The target is an alpha/beta fold hydrolase from Burkholderiales.

Target sequence: MSTLVFSHANSYPAGCYRLIFDAWRAAGHQVHALEKYGHDPQHPVSSNWPHLVSQLLRYVDEVVQPREPVYLVGHSLGGLLSLMAAARRPQQVRGVLMLDSPYIRGWRAGFVAFGKLSGRIHRQPPASIAQERRQHWPDRATLEAHFRSKALFQAWDLRVLQDYLDCGFEPDPERGGLRLAFRREVEAAVYATLPHALTRATRGLCVPRAFIAGTHSREMRMGGIEATRRFVGPLYREIEGSHLFPFEHPEATAALALQLLKELAERPQTAG

Starting binder sequence: MSELERLEERFWKNAFEIADEFDELIEEIANGDPSDGFGERLRRLIRRGFSFLYFIFDPPPAFDDDQLRKFLKKAQ

Modelled complex:
């Protein structure tokens, strides 16, 4: 019986992960998740995401209020937030499980830093595309048809797609119909502020860590598979799927995560 | 295969090649054993890299086919 605190990927509110949370709760875990990062003015999006890490830690302290150190689990953005939170508060974190969260270092980190310093990161995808994405649909049927027509979403479990349509959209009071619940400006800002100093942020980190990578993840391929494997160590596993394998294969993701959480619990926690 | 699928496939093929060559050159430097043509490869990669590096670190989201198509055409 453990307390799990989950952090979502950019653009996807925690409600998208309901099937995974249900499986973890059925296995006896307490599962908590902050619904949307970056939507609290007290925790703005900025370079290397220090305030989003604070948002996670505040959520643990004030909402979860755990009696024992927690497991931090996160997908993409959420995996990096979990890792940095563990580095900041190692005595409060028993282990970190990352789902497809590339550990960007070396020349790749240099290019991220340059893109941020020069301002070019805002003019390039994915940030530039996020800033211009469609925000409004007249009704649920139109919304569903739109997303079902896209190849990316056609690979998803249909129940996950319904969860996304439920939690990722809200009534639009100005225009009627439905609008994005995850504000596109926040989504774009997250992409434009990617961390470039993970090596420094995680120096000396002794909290046990585990990782699941999608076999077809372009993000892992570009972000650095070998650097990530080397950083993570022996609890690095692969699952059939893309960067979005939690939405494509929720049951398989939940099962492999449960296996890795048991292995994390068997590892000693040492002082940093 | 659709136009979008072809554009995306070509984009990622090029992106992976650039990333692989960067990794190879860094490894050659670290091992002190650069292959023949190292200087020309480095010069070419720097030139190509500046053309494609924004795409490597900011992979396009697949939410909006029209935005993705516009981006992928510019990347050609």

Everything said here about structure and binding is a reasonable guess from computed models; none of it has been measured.

## Round 1: F16V and D58G

I'm tempted to drop F16V plus D58G from the panel. Would that mean missing a better binder?

No, drop the pair; predicted binding declines, and the starting design remains the baseline. Phe16, in the binder's first helix, packs on the target's Arg218, Arg221 and Met222, whereas Val16 keeps only Arg221. The smaller side chain probably covers less of that surface. Residue 58, in the loop after helix 2, touches the target only lightly before and after. Because the swaps come together, the decline can't be pinned on either.

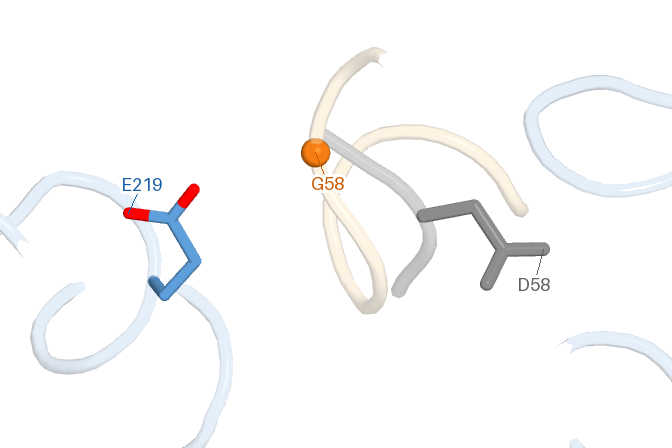
Close-up of D58G, with the old side chain in gray, the new one in orange and the target's Glu219 in blue; the old binder is laid onto the new pose. The close-ups each come from a single predicted structure, whose polar contacts are dashed; the text goes by what most predictions agree on, which may be fewer bonds.

## Round 2: S51M and A62D

If S51M and A62D were adopted, would they be worth keeping for binding purposes?

Yes, binding is predicted to improve with them, and the pair becomes the baseline. Ala62, in the loop before helix 3, only grazes the target's Leu152. Asp62 hydrogen-bonds to His146, packs on His146 and Phe147, and forms a salt bridge with Lys150. An acid plausibly suits this spot because the target's lysine is positively charged. Residue 51, in helix 2, has no steady target contact either way, so the contacts point to A62D, though S51M isn't ruled out as a contributor.

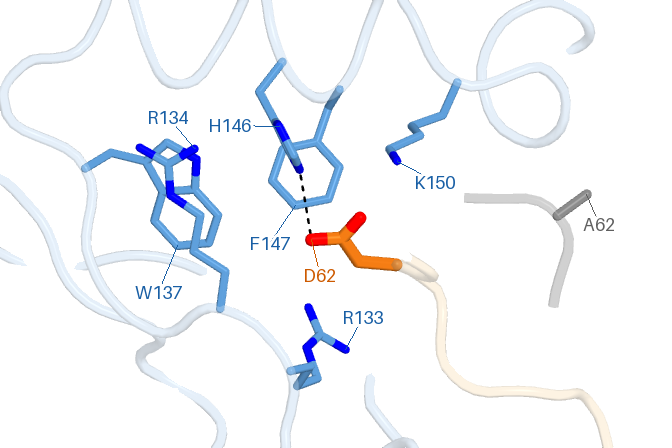
Close-up of A62D with the target's Arg133, Arg134, Trp137, His146, Phe147 and Lys150, the old binder laid onto the new pose.

## Round 3: G49E

Does G49E reduce the binder's affinity for the target?

No, the prediction leaves it about as it is, so the baseline stands. Gly49, in helix 2, lightly touches the target's Phe111, and Glu49 makes no steady contact. Nearby, the binder's Phe55 gains packing on Pro125 and Ile56 on Met222 and Gly223, while Pro60 loses Ala130. With so little contact at position 49 itself, a small effect is unsurprising.

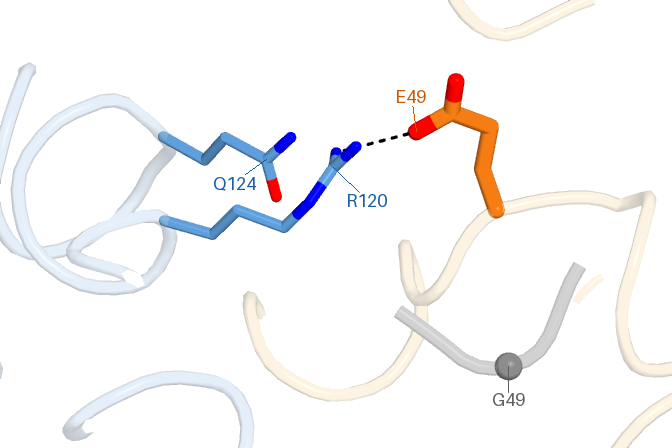
Close-up of G49E with the target's Arg120 and Gln124, the old binder laid onto the new pose.

## Round 4: A19K and D62N

My supervisor asked me to check this, so I would be grateful for your help: is the A19K and D62N version a better binder than the baseline?

No, it's predicted to be a much poorer binder, and the baseline is kept. Ala19, in helix 1, packs on the target's Trp107 and Met222; Asp62 holds His146 and Lys150. With both swaps, the model no longer places the binder reliably, so the new contacts can't be read. A likely reason is charge: the lysine adds a positive group to a surface already rich in arginine, and asparagine can't keep a salt bridge with Lys150. The two effects aren't separated here.

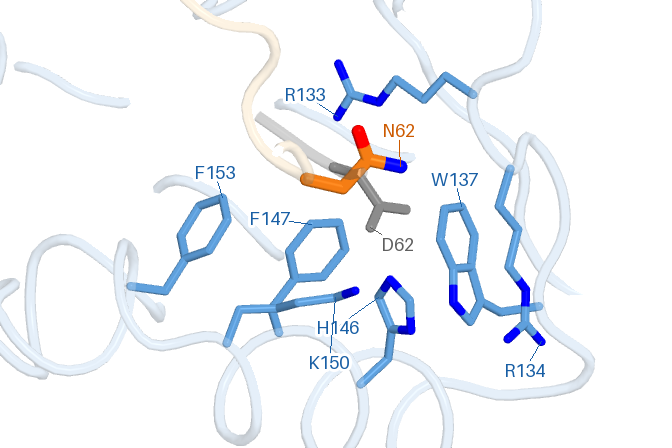
Close-up of D62N with the target's Arg133, Arg134, Trp137, His146, Phe147, Lys150 and Phe153.

## Round 5: F55Y

Explain how F55Y changes binding to the target.

It is predicted to leave binding about as it is, and the baseline doesn't change. Phe55, in the loop after helix 2, lightly touches the target's Glu219 and Met222. Tyr55 lightly touches Pro125 and Pro126 instead. Both residues are aromatic and neither is firmly engaged, which probably explains the small effect.

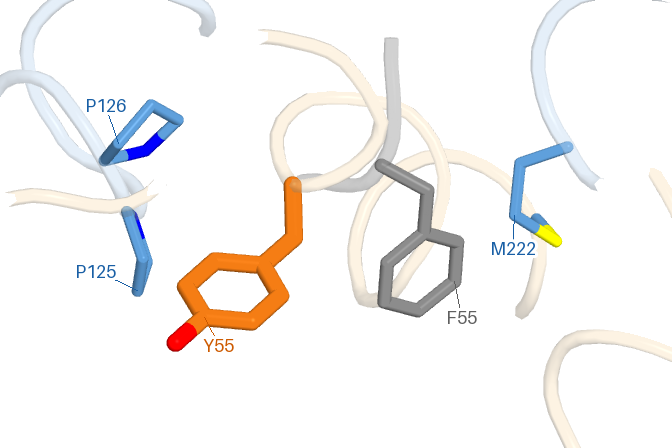
Close-up of F55Y with the target's Pro125, Pro126 and Met222.

## Round 6: G49P and F52W

I'm tempted to drop G49P plus F52W from the panel. Would that mean missing a better binder?

No, the pair is predicted to bind about the same, and the baseline stays. Phe52, in helix 2, packs on the target's Trp107, Arg108 and Met222, while Trp52 keeps only Met222. Pro49 loses a light touch on Phe111. Elsewhere, the binder's Phe55 gains packing on Pro126, which may offset some of the loss.

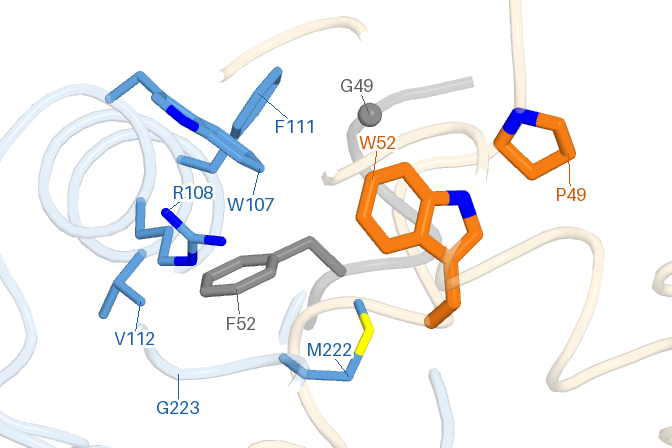
Close-up of F52W and G49P with the target's Trp107, Arg108, Phe111, Val112, Met222 and Gly223.

## Round 7: A15G and L53V

If A15G and L53V were adopted, would they be worth keeping for binding purposes?

Yes, binding is predicted to improve with them, and they join the baseline. Gly15, in helix 1, only brushes the target's Met222, where Ala15 packed on it. In helix 2, Leu53 packs on Phe111 and Val112; Val53 packs on Trp107, Arg108 and Phe111. Next door, the side chain of the binder's Tyr54 gains a hydrogen bond to the backbone of Phe111 and packs on Ile121. Perhaps the smaller side chains let neighbours settle better, but the two swaps can't be credited separately.

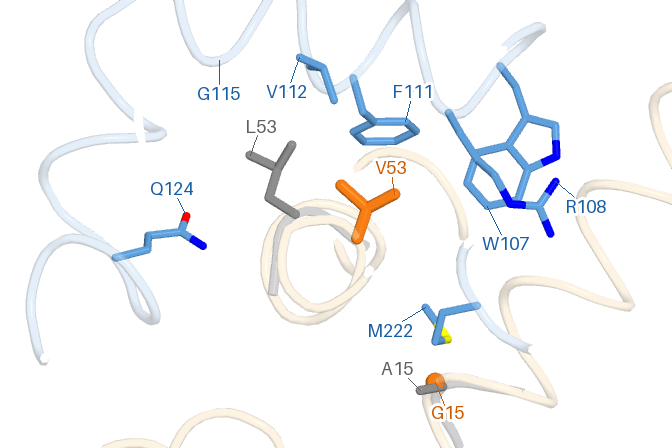
Close-up of L53V and A15G with the target's Trp107, Arg108, Phe111, Val112, Gly115, Gln124 and Met222.

## Round 8: D23L and P61D

Do D23L and P61D together reduce the binder's affinity for the target?

Yes, the predicted drop is large, so the baseline is unchanged. Asp23, in helix 1, hydrogen-bonds to the target's Trp107 and forms a salt bridge with Arg108. Pro61, in the loop before helix 3, packs among Ser11, Tyr12, Arg133, Phe153 and Glu187. The variant has no reliable modelled position to compare. Leucine has no charge with which to hold Arg108, a probable part of the loss, but the share due to P61D is unknown from this round.

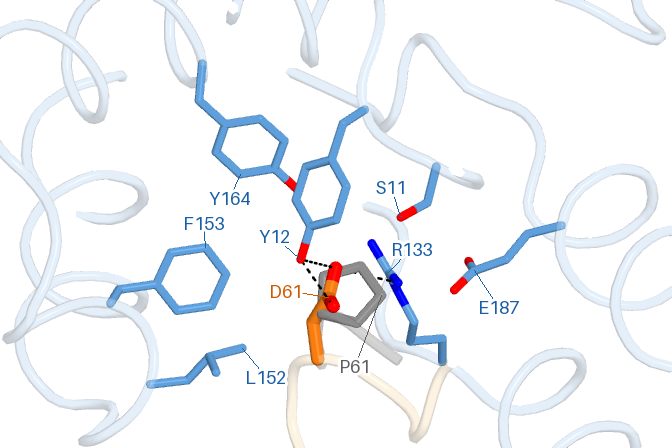
Close-up of P61D with the target's Ser11, Tyr12, Arg133, Leu152, Phe153, Tyr164 and Glu187.

## Round 9: F22M

My supervisor asked me to check this, so I would be grateful for your help: is the F22M version a better binder than the baseline?

No, they're predicted to be on par, and the baseline holds. Phe22, in helix 1, packs on the target's Trp107 and Phe111, and Met22 packs on the same pair. Both side chains are large and nonpolar, which probably makes them interchangeable here. Small contact changes among the binder's Ala19, Asp58, Pro59 and Pro60 bring no clear net effect.

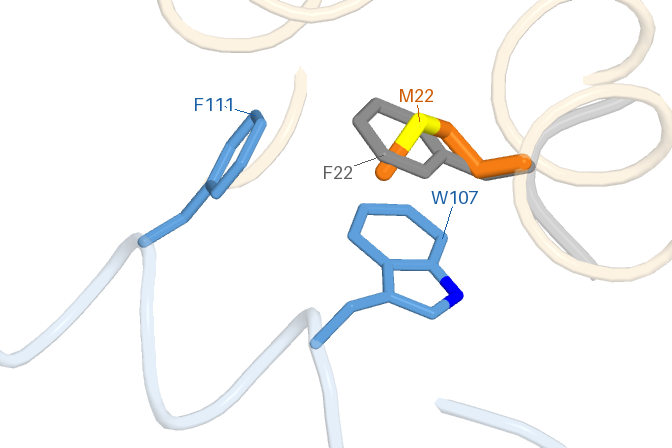
Close-up of F22M with the target's Trp107 and Phe111.

## Round 10: F52Y and P60Y

Explain how F52Y and P60Y change binding to the target.

They are predicted to leave it about as it is, and the baseline stays put. Residue 52 lightly touches the target's Met222 as either Phe or Tyr. In the loop before helix 3, Pro60 packs on Pro126 and Tyr191; Tyr60 instead makes a hydrogen bond to Tyr191 through its own backbone. The binder's Phe63 gains packing on Pro126 and Ala130, while Asp58 loses Ala9 and Pro61 loses Ser11. These gains and losses may roughly cancel.

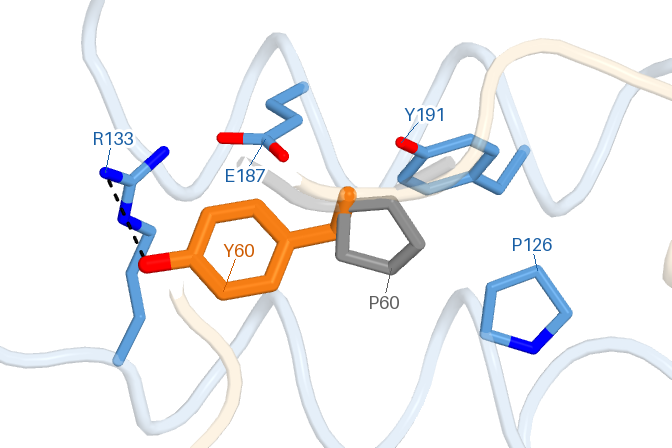
Close-up of P60Y with the target's Pro126, Arg133, Glu187 and Tyr191.

## Round 11: F22Y and D23L

I'm tempted to drop F22Y plus D23L from the panel. Would that mean missing a better binder?

No, drop them; predicted binding falls sharply and the baseline remains. Phe22 packs on the target's Trp107 and Phe111, while Asp23 bonds to Trp107 and Arg108. The variant again lacks a trustworthy modelled position. Losing the acid opposite Arg108 is a likely cause, since D23L also appears in the poor pair of round 8, but F22Y hasn't been tested alone.

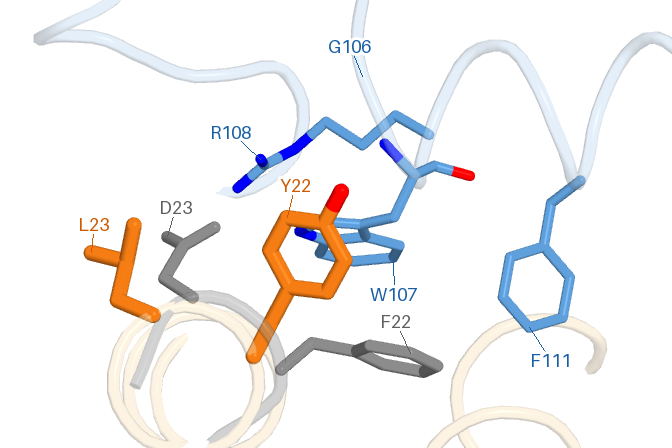
Close-up of F22Y and D23L with the target's Gly106, Trp107, Arg108 and Phe111, the variant laid onto the earlier design's pose.

## Round 12: P61E

If P61E were adopted, would it be worth keeping for binding purposes?

No, binding is predicted to decline badly with it, and the baseline is retained. Here the swap stands alone. Pro61 packs on the target's Ser11, Tyr12, Arg133, Phe153 and Glu187, but Glu61 only grazes Leu152. The binder's Phe57 also loses Trp49 and Leu77, and Phe50 loses its backbone hydrogen bond to Gln124. A charged side chain probably suits this partly nonpolar pocket poorly, especially beside the target's own Glu187.

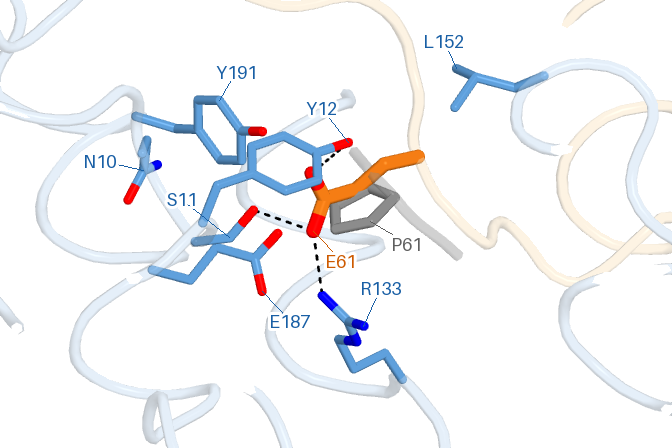
Close-up of P61E with the target's Asn10, Ser11, Tyr12, Arg133, Leu152, Glu187 and Tyr191.

## Round 13: V53W

Does V53W reduce the binder's affinity for the target?

Yes, it is predicted to reduce it, so the baseline keeps Val53. That valine packs on the target's Trp107, Arg108 and Phe111; Trp53 packs on Gly115 and Ile121 instead. The binder's Tyr54 loses its hydrogen bond to the backbone of Phe111, and Phe50 loses its own backbone bond to Gln124. Tryptophan's bulk is probably too much for this spot.

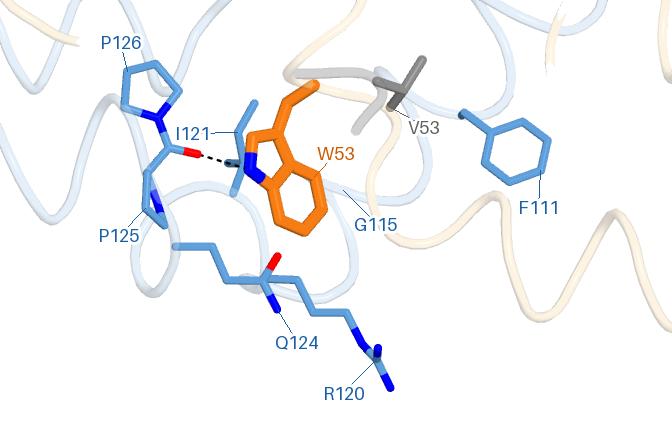
Close-up of V53W with the target's Phe111, Gly115, Arg120, Ile121, Gln124, Pro125 and Pro126.

## Round 14: D58G

My supervisor asked me to check this, so I would be grateful for your help: is the D58G version a better binder than the baseline?

Yes, it's predicted to be the better binder, and it becomes the baseline. The contacts don't readily explain this. Asp58 packs on the target's Ala9 and Asn10 and hydrogen-bonds to Asn10's backbone, Ser76 and His243; Gly58 keeps only the backbone hydrogen bond to Tyr191. In return, the binder's Phe52 packs on Met222, and Ile56 on Pro102 and Arg108. Possibly, burying aspartate's charge costs more than its bonds repay.

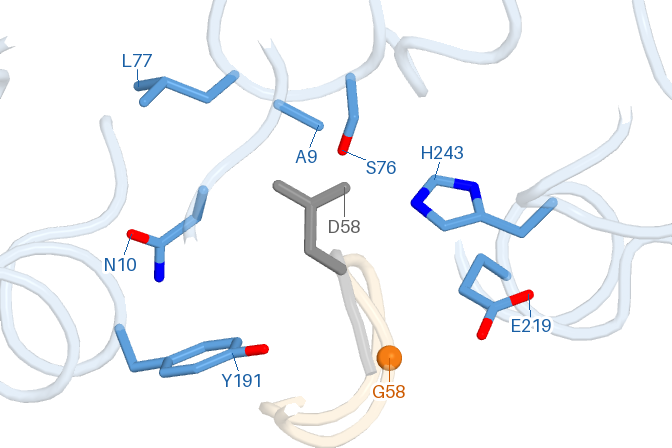
Close-up of D58G with the target's Ala9, Asn10, Ser76, Leu77, Tyr191, Glu219 and His243.

## The final design

Which design comes out best overall? It is the one from round 14, carrying A15G, S51M, L53V, D58G and A62D, and it is predicted to bind far better than the start.

Final binder sequence: MSELERLEERFWKNGFEIADEFDELIEEIANGDPSDGFGERLRRLIRRGFMFVYFIFGPPPDFDDDQLRKFLKKAQ

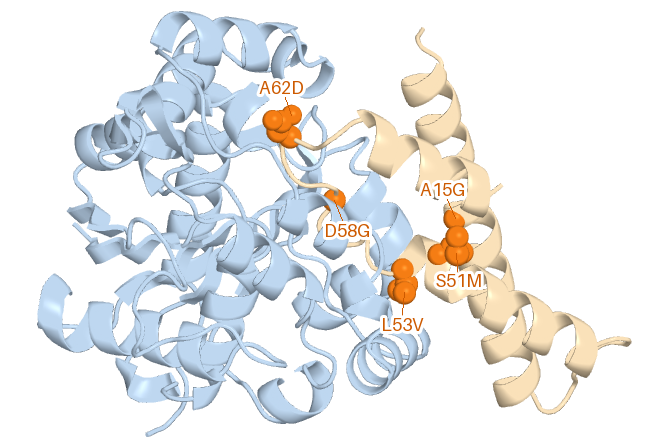
The whole final complex, with the target in pale blue, the binder in pale orange and the side chains that differ from the start as orange spheres.

## What does this target want from a binder?

The predictions favor acids facing the target's basic residues. Asp23 pairs with Arg108, Asp20 with Arg221, and Asp62 and Asp65 with Lys150. Both pairs containing D23L fare very badly, and the evidence on residue 62 also favors Asp, though always alongside another swap.

They favor nonpolar side chains between those charges. Trp12 and Phe16 cover Arg218 and Met222, and position 22 accepts Phe or Met against Trp107 and Phe111. Position 53 favors modest Val over bulky Trp. Phe57 fills a pocket lined by Trp49, Leu77, Leu80 and Leu194.

Pro61 deserves protection: Glu there is very costly alone, and Asp appears in another failing pair. Position 58 favors Gly in the later design, although the same swap sat in a losing pair in round 1, perhaps because of F16V. Positions 49, 52 and 55 look tolerant of the swaps tried.

What should be avoided? Most clearly, an acid at 61 or a bulky ring at 53; with less certainty, losing the acid at 23 or adding a lysine at 19.